Mutational analysis of a minibinder directed at a TLDc domain-containing protein

The target is a TLDc domain-containing protein from Pentapetalae, and the sequence used may represent one domain of it. The site spans several strands and neighboring loops, combining aromatic and aliphatic side chains with charged and polar ones.

Target sequence: MPKLTDESLFLYAELYGFLQLALPNIVKGCEWGSTVKHGISLRTLIRKSGDLPGPCLLITGDMQGAIFGGLFESPLAPTAKQKYQGTNQTFVFTTIDGGPRLFRPKGANRYFYLCLNDLLAFGGGGNFALRLDGDLLNFNFVARRLSGTSGPCDTFENQCLAHNQEFELKNVELWGFTHSSQYTN

Starting design, a 64-residue minibinder: SGLSKKQRLTIIRAAKAKYKGLLLYYRQKNAAGPTPANQAAEKAAKRILNRLISLDVSTDFEPD

Co-folded model of the target and the binder:
């Protein structure tokens, strides 16, 4: 049933179906394609987002088996000053409690996601719902896994998405969406 | 506090620079030869830096 062009370390049938129902209508029924599948710097992740224009799904996980992520609008464009981006279609999700759970904006603020040269984060008002650490901190430890944080925030009224508030990421995947059949020339 | 938003951001960003430097220092030490004391110091610097990153964003987005 899943329409994936690439293998995934994280997607299983139930999670795929759950996330498919959560996607914006414009990309429901699309084939899923990935450009990022393995231990990658934040700088490379941001650059690779350019291969997947439109709604884009970040999927990652901690070392203890939780799978989590969020929806953003690609390409990511780091800003010089802190400027939240996104719309009410932004969400975060987790599987930490044994099955998929989705957290959508609750209306407390418009802090959907933030992209700087050294930070990618979802949410605000308290913690970040999900934050990936920047490349500068990882430069001197090339083989080191990306790390991040998660905690409750006002934007999504989420719980921590991972087993611990600070974690290393197992892998990082970006998924974009294409219509599987189209007239072309 | 009686400090302005701009003054608080200046203090937070100076503290971020300090703890970023400490984190890199202890990461370098632990890469060359880890010790429990230096690993604890690295972890503490990272935890403080994480809190400062969150505080920078929350302070920056306060209403004026």
């Amino acid at each position: 049933m899943p329409k994936l062009t690439d293998e995934s370390l994280f997607l299983y049938a139930e999670l795929y179906g759950f996330l498919q129902l959560a996607l914006p209508n414009i990309v429901k029924g699309c084939e899923w394609g990935s450009t990022v599948k393995h231990g990658i710097s934040l700088r490379t992740l941001i650059r690779k987002s350019g291969d997947l224009p439109g709604p884009c799904l970040l999927i990652t996980g901690d070392m203890q088996g939780a799978i989590f992520g969020g929806l953003f609008e690609s390409p990511l464009a780091p800003t010089a000053k802190q400027k939240y981006q996104g719309t009410n279609q932004t969400f975060v999700f987790t599987t930490i409690d044994g099955g998929p759970r989705l957290f959508r904006p609750k209306g407390a603020n418009r802090y959907f996601y933030l992209c700087l040269n050294d930070l990618l984060a979802f949410g605000g008002g308290g913690n970040f719902a999900l934050r990936l650490d920047g490349d500068l901190l990882n430069f001197n430890f090339v083989a080191r896994r990306l790390s991040g944080t998660s905690g409750p925030c006002d934007t999504f009224e989420n719980q921590c998405l991972a087993h611990n508030q600070e974690f290393e990421l197992k892998n990082v995947e970006l998924w974009g969406f294409t219509h599987s059949s189209q007239y072309t020339n | 506090s009686g400090l302005s938003k701009k003054q608080r951001l200046t203090i937070i960003r100076a503290a971020k620079a300090k703890y970023k430097g400490l984190l890199l220092y202890y990461r370098q030490k632990n890469a060359a030869g880890p010790t429990p004391a230096n690993q604890a110091a690295e972890k503490a610097a990272k935890r403080i830096l994480n809190r400062l990153i969150s505080l920078d964003v929350s302070t920056d987005f306060e209403p004026d």

All structures and binding effects described here are computational predictions, not laboratory measurements.

In the starting design, binder helix 1 lies against target L136 and L137. Helix 2 runs from a charged region of the target (R131, D133, R144, E166) to a largely aromatic one (Y84, Y111, L114, F128) bordered by Q82. Mutations always refer to the binder, and each variant is compared with the parent sequence, meaning the best design up to that point.

Variant 1. K20A/F61N replaces a helix 1 lysine that rests on target L136 and a helix 2 phenylalanine that contacts target Q82, Y84 and Y111. Predicted binding is essentially unchanged, and the parent sequence is kept. A20 makes no lasting contact, while N61 stays against both tyrosines and hydrogen bonds to the Q82 backbone. An amide may be able to stand in for the ring, although the two mutations could offset each other.

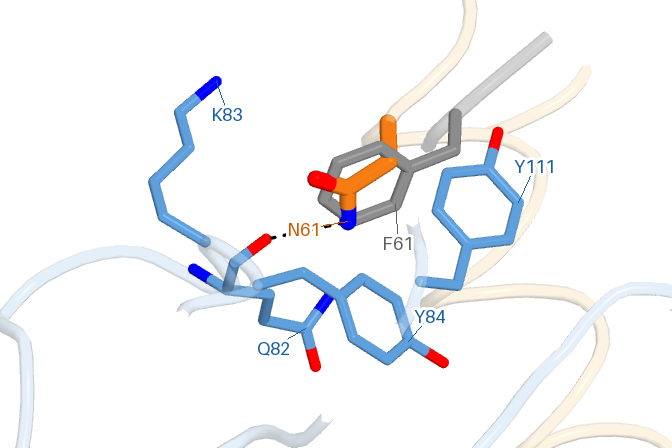
F61N beside target Q82, Y84 and Y111, with the old side chain in gray, the new one in orange and target residues in blue. Only one of the repeated predictions is pictured each time, with dashes for its possible hydrogen bonds; the text counts only contacts that most of the models share.

Variant 2. Q28K/F61D changes a helix 1 glutamine with no stable target contact, together with the same phenylalanine on target Y84 and Y111. The pair is predicted to be very harmful. The binder cannot be placed reliably, so no contacts are available to explain the result. One possibility is that a carboxylate is costly to strip of water against aromatic rings.

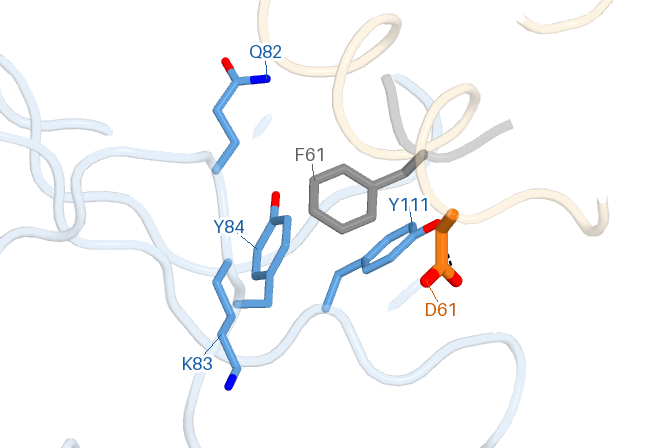
F61D with target Q82, K83, Y84 and Y111.

Variant 3. F61Q alone replaces the ring lying against target Q82, Y84 and Y111. Predicted binding is improved, and this variant becomes the parent sequence. Q61 retains contact with both tyrosines and adds a hydrogen bond to the Q82 backbone. Glutamine probably suits this spot because its methylene groups can cover aromatic surface while its neutral amide pairs with the loop.

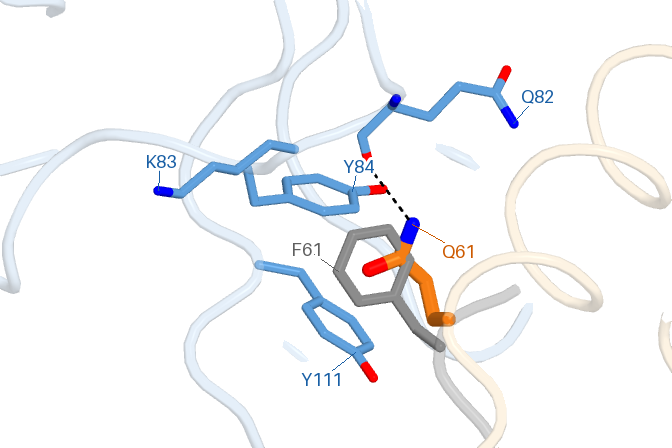
F61Q with target Q82, K83, Y84 and Y111.

Variant 4. R27K/Q61R alters that glutamine and a helix 1 arginine, which forms a salt bridge with target D135 and lies against target R144. The variant is predicted to bind much worse. K27 only grazes target L137, whereas R61 keeps the glutamine's contacts and also hydrogen bonds to target Y111. Either the lost arginine contacts or the new charge beside the tyrosines could be responsible.

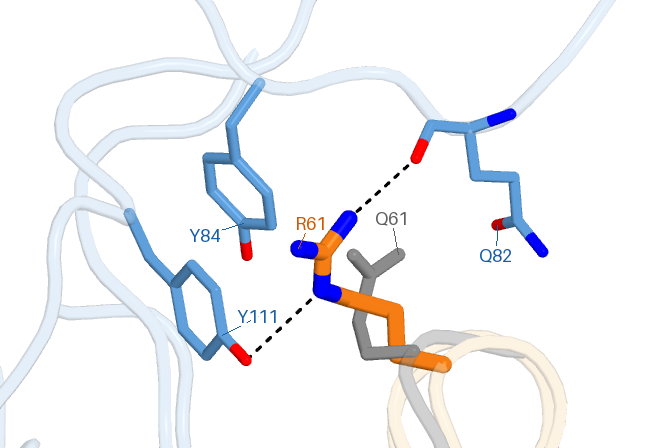
Q61R next to target Q82, Y84 and Y111.

Variant 5. R27K/D60F again replaces the arginine paired with target D135, along with a helix 2 aspartate that hydrogen bonds to target Q82. Predicted binding is reduced. K27 now rests on target F139, and F60 on target K81 and Q82, while binder K46 loses its salt bridge with target D133. The new packing apparently fails to make up for the polar interactions given up.

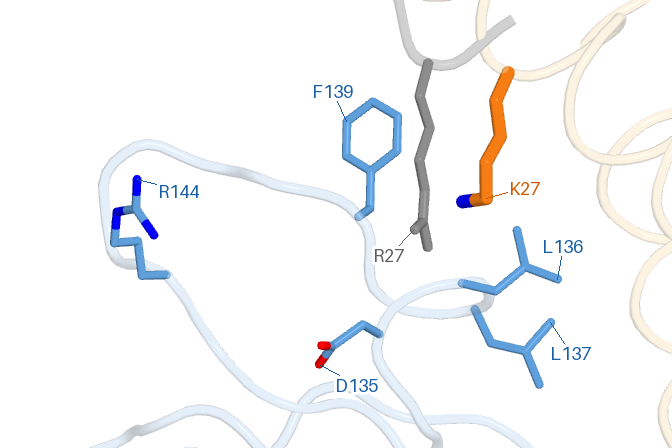
R27K among target D135, L137, F139 and R144.

Variant 6. N50E/D60E changes two hydrogen-bonding residues of helix 2: N50, which links target R131 and E166, and D60, which engages target Q82. Predicted binding is greatly reduced. E50 sits close to the acidic target residues D133 and E166, and E60 touches Q82 without a hydrogen bond. Binder R47 gains a salt bridge with E166, but K46 loses its own with D133. Charge repulsion plausibly contributes, though neither mutation is isolated here.

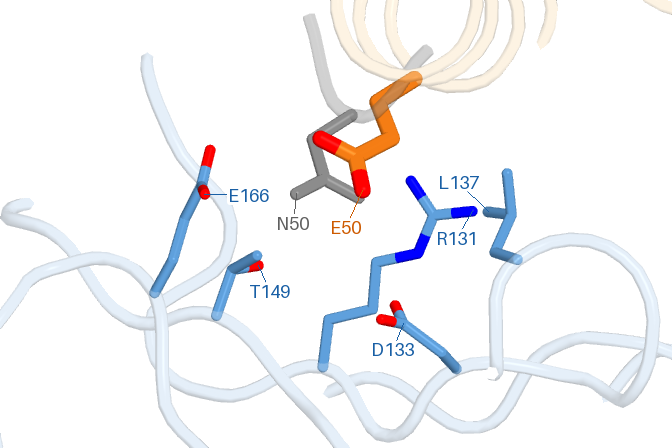
N50E among target R131, D133, T149 and E166.

Variant 7. L23I/D60P replaces a helix 1 leucine in marginal contact with target D135 and the aspartate bonded to target Q82. The combination is predicted to be strongly harmful. The binder shifts, with P60 settling against target Q82, Y84 and Y111, and the salt bridges to target D133 and D135 disappear. Proline lacks the carboxylate and constrains the backbone, which may move helix 2 out of position.

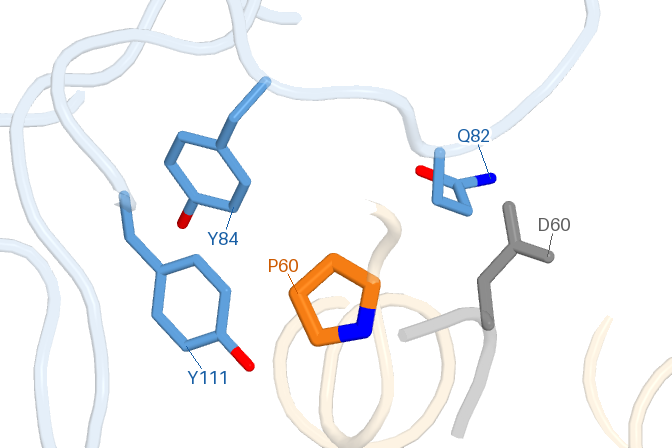
D60P with target Q82, Y84 and Y111, the old binder superimposed on the new pose.

Variant 8. E42Y/I53V removes a salt bridge between helix 2 and target R144 and shortens the isoleucine lying on target R131. These mutations are predicted to be harmless, but they bring no clear gain and are not retained. V53 still rests on R131, while Y42 only brushes target N138. The salt bridge from binder R27 to target D135 is also lost, suggesting that neither ion pair is essential.

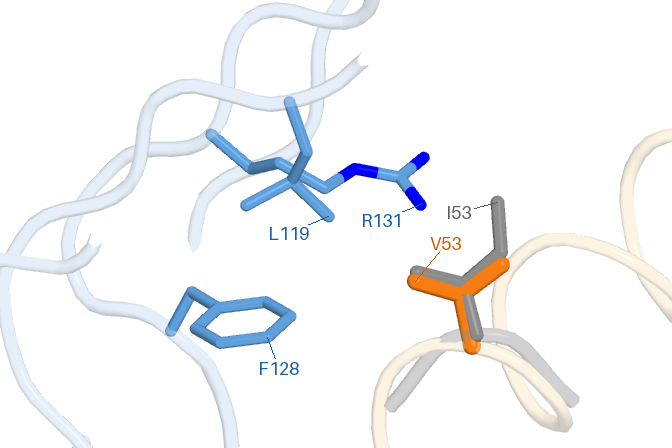
I53V beside target L119, F128 and R131.

Variant 9. D60E, now alone, lengthens the side chain that hydrogen bonds to target Q82 by one methylene group. The variant is predicted to bind worse. E60 contacts Q82 without forming that bond, and binder K46 again loses its salt bridge with target D133. Because charge is conserved, the reach and geometry of aspartate seem to be what matters.

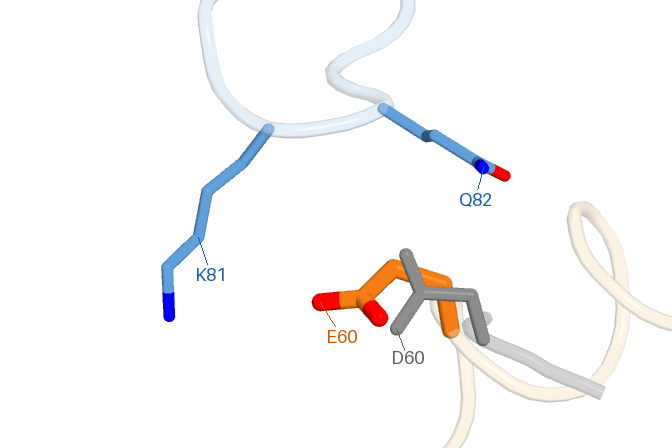
D60E beside target K81 and Q82.

Variant 10. I53Q puts a polar side chain in place of the isoleucine resting on target R131. A large reduction in binding is predicted. Q53 hydrogen bonds to R131, but binder N50 loses its bond to target E166 and binder V57 comes away from target F128. Given that valine is tolerated in variant 8, this position probably needs a compact nonpolar group more than another hydrogen bond.

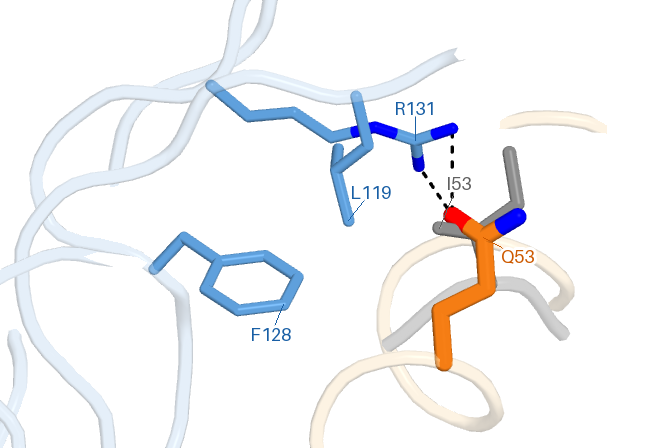
I53Q beside target L119, F128 and R131.

Variant 11. V57I adds one carbon to a helix 2 valine nestled among target Y84, L114 and F128. The mutation is predicted to be very harmful. I57 keeps these partners and also reaches target Q82. Elsewhere, binder L49 meets target L137 and the salt bridge to target D135 is lost. The contacts do not readily explain so large an effect, but the pocket may be too tight for isoleucine.

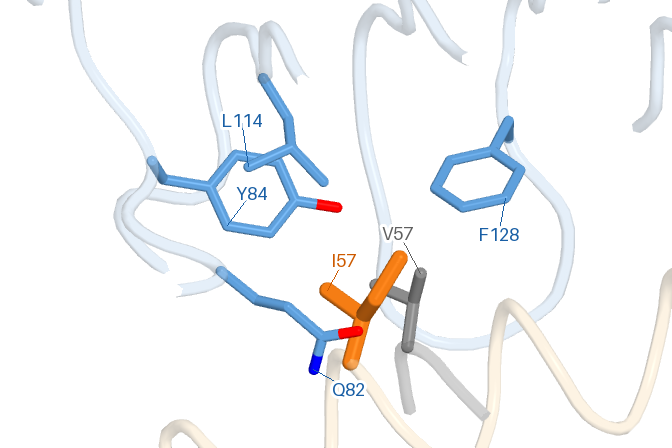
V57I among target Q82, Y84, L114 and F128.

Variant 12. R47S/S58M changes two helix 2 residues, an arginine that just reaches target E166 and a serine with no persistent contact. The pair is predicted to be helpful, and both mutations enter the parent sequence. S47 hydrogen bonds to E166, and M58 lies across target Y84, Y111 and G124, although the salt bridge to target D135 is lost. The gain could come from the new bond, from flexible methionine covering the aromatic rings, or from both.

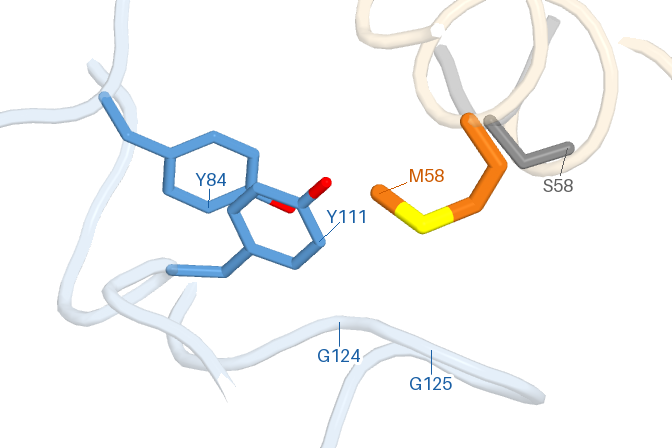
S58M with target Y84, Y111, G124 and G125.

Variant 13. S47N exchanges the hydroxyl bonded to target E166 for a larger amide. Predicted binding is reduced. N47 makes only slight contact with E166, binder K46 loses its salt bridge with target D133, and binder N50 leaves target T149. The short serine side chain likely fits the spacing here, forming its bond without disturbing its neighbors.

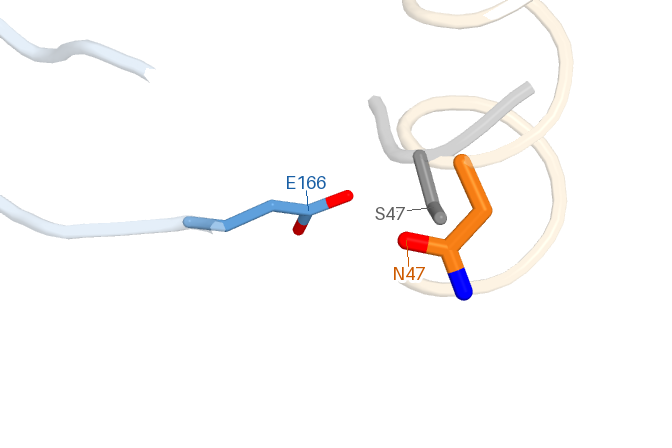
S47N next to target E166.

Variant 14. S47K/D56G replaces the same serine and a helix 2 aspartate that hydrogen bonds to target Q82. The variant is predicted to bind far worse. K47 forms no salt bridge with target E166 despite its complementary charge, G56 scarcely meets Q82, and the ion pair with target D133 is lost. The missing hydrogen bonds and the low helix propensity of glycine may each contribute.

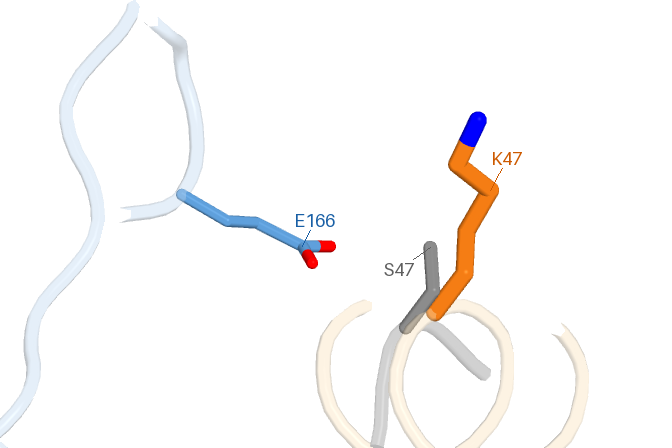
S47K next to target E166.

Variant 15. R13P/D60E alters two residues near target Q82, a helix 1 arginine that skims it and the aspartate that hydrogen bonds to it. Predicted binding is sharply reduced. P13 has no stable contact and E60 merely leans on Q82, while the bonds from binder K46 to target D133 and from binder S47 to target E166 are lost. This resembles variant 9, possibly with an added cost from proline distorting helix 1.

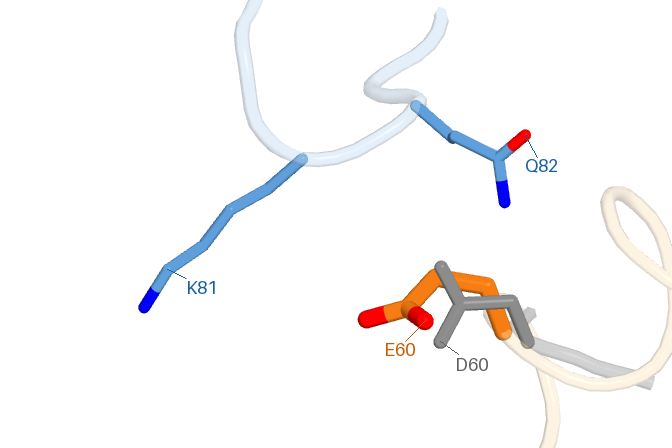
D60E with target K81 and Q82.

Variant 16. K20P/S54G replaces the lysine on target L136 and a helix 2 serine that contacts target F128 and hydrogen bonds to the backbone of target G126. The combination is predicted to be harmful. P20 does not hold on to the target, and G54 keeps only a glancing contact with F128. Both mutations remove interactions and can weaken a helix, so either may account for the result.

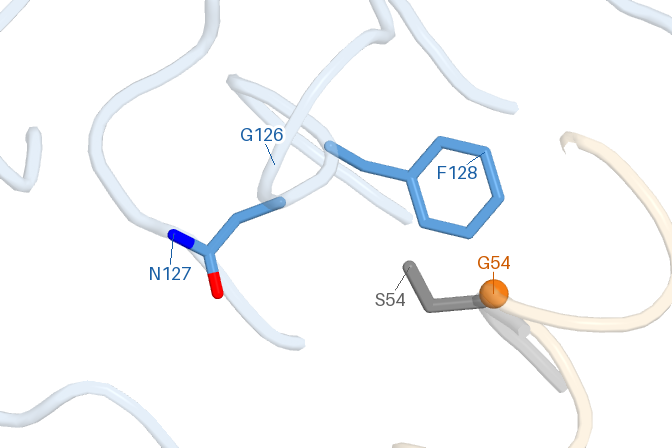
S54G beside target G125, G126, N127 and F128.

Variant 17. Q28K/S54Y changes the helix 1 glutamine that lacks a target partner and enlarges the serine beside target G126 and F128. The variant is predicted to bind better and becomes the parent sequence. Y54 lies along target G126, N127 and F128 and hydrogen bonds to the backbone of G125 and G126. Binder R51 gains hydrogen bonds to the same loop. Glycines leave the backbone accessible to a flat ring, and K28 makes no lasting contact, so tyrosine is the likelier contributor, although it is not tested alone.

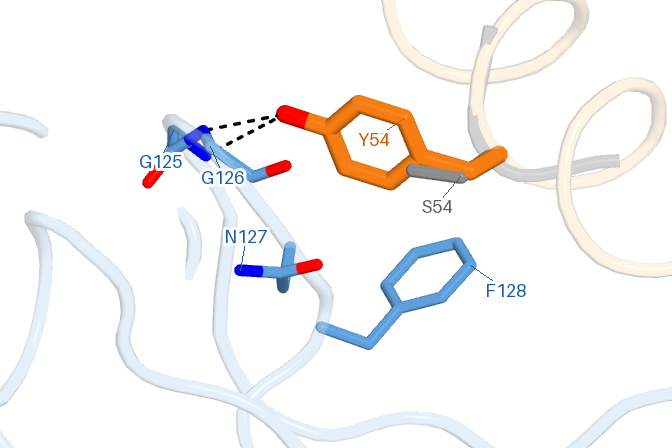
S54Y beside target G125, G126, N127 and F128.

Variant 18. R27I/K46P replaces an arginine that by now has no stable target contact and the helix 2 lysine that pairs with target D133 near R131. Predicted binding is reduced. I27 finds nonpolar partners in target F139 and V142, but P46 only grazes target E166. The lost salt bridge and a proline within helix 2 probably outweigh the added packing.

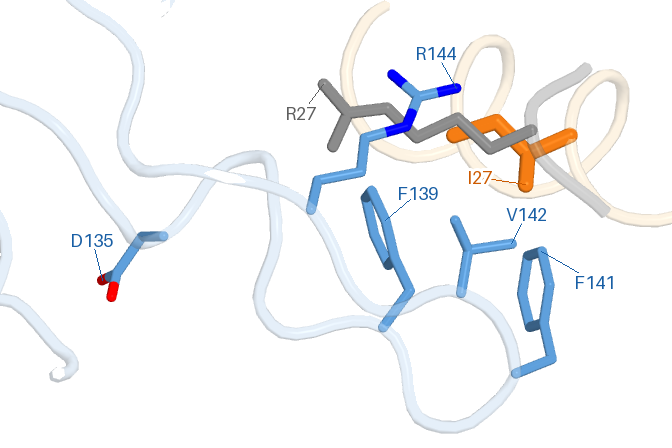
R27I among target D135, F139, V142 and R144.

The best design overall is variant 17, which carries Q28K/R47S/S54Y/S58M/F61Q. It is predicted to bind far better than the starting design, and its interface is modelled with confidence.

Final sequence: SGLSKKQRLTIIRAAKAKYKGLLLYYRKKNAAGPTPANQAAEKAAKSILNRLIYLDVMTDQEPD

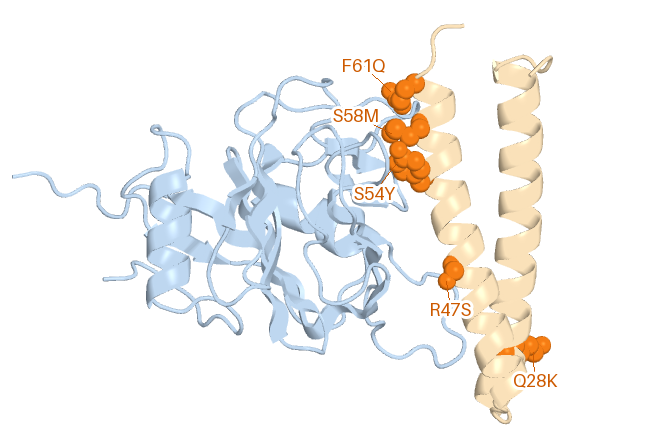
The whole final complex, with the target in pale blue, the binder in pale orange and side chains that differ from the starting design as orange spheres.

For this target, the predictions favor an interface carried by binder helix 2. At the charged end, they favor K46 paired with target D133, a small hydroxyl at position 47 for target E166, and a neutral amide at position 50 linking target R131 and E166. Every variant seen to lose the D133 salt bridge is predicted to bind worse, whereas the bridges to target D135 and R144 appear dispensable.

In the middle of the helix, the preference is for isoleucine or valine at position 53 against target R131, and for tyrosine at 54, supported by R51, along the target's glycine-rich loop. Valine suits position 57, among target Y84, L114 and F128. At the far end, methionine at 58 and glutamine at 61 cover target Y84 and Y111, while aspartates at 56 and 60 hydrogen bond to target Q82.

Single mutations argue against asparagine at binder position 47, glutamine at 53, and even one extra carbon at 57 or 60. With less certainty, because the evidence comes from paired mutations, the predictions also disfavor a charge at 61, an acidic residue at 50, and proline or glycine substitutions within the helices.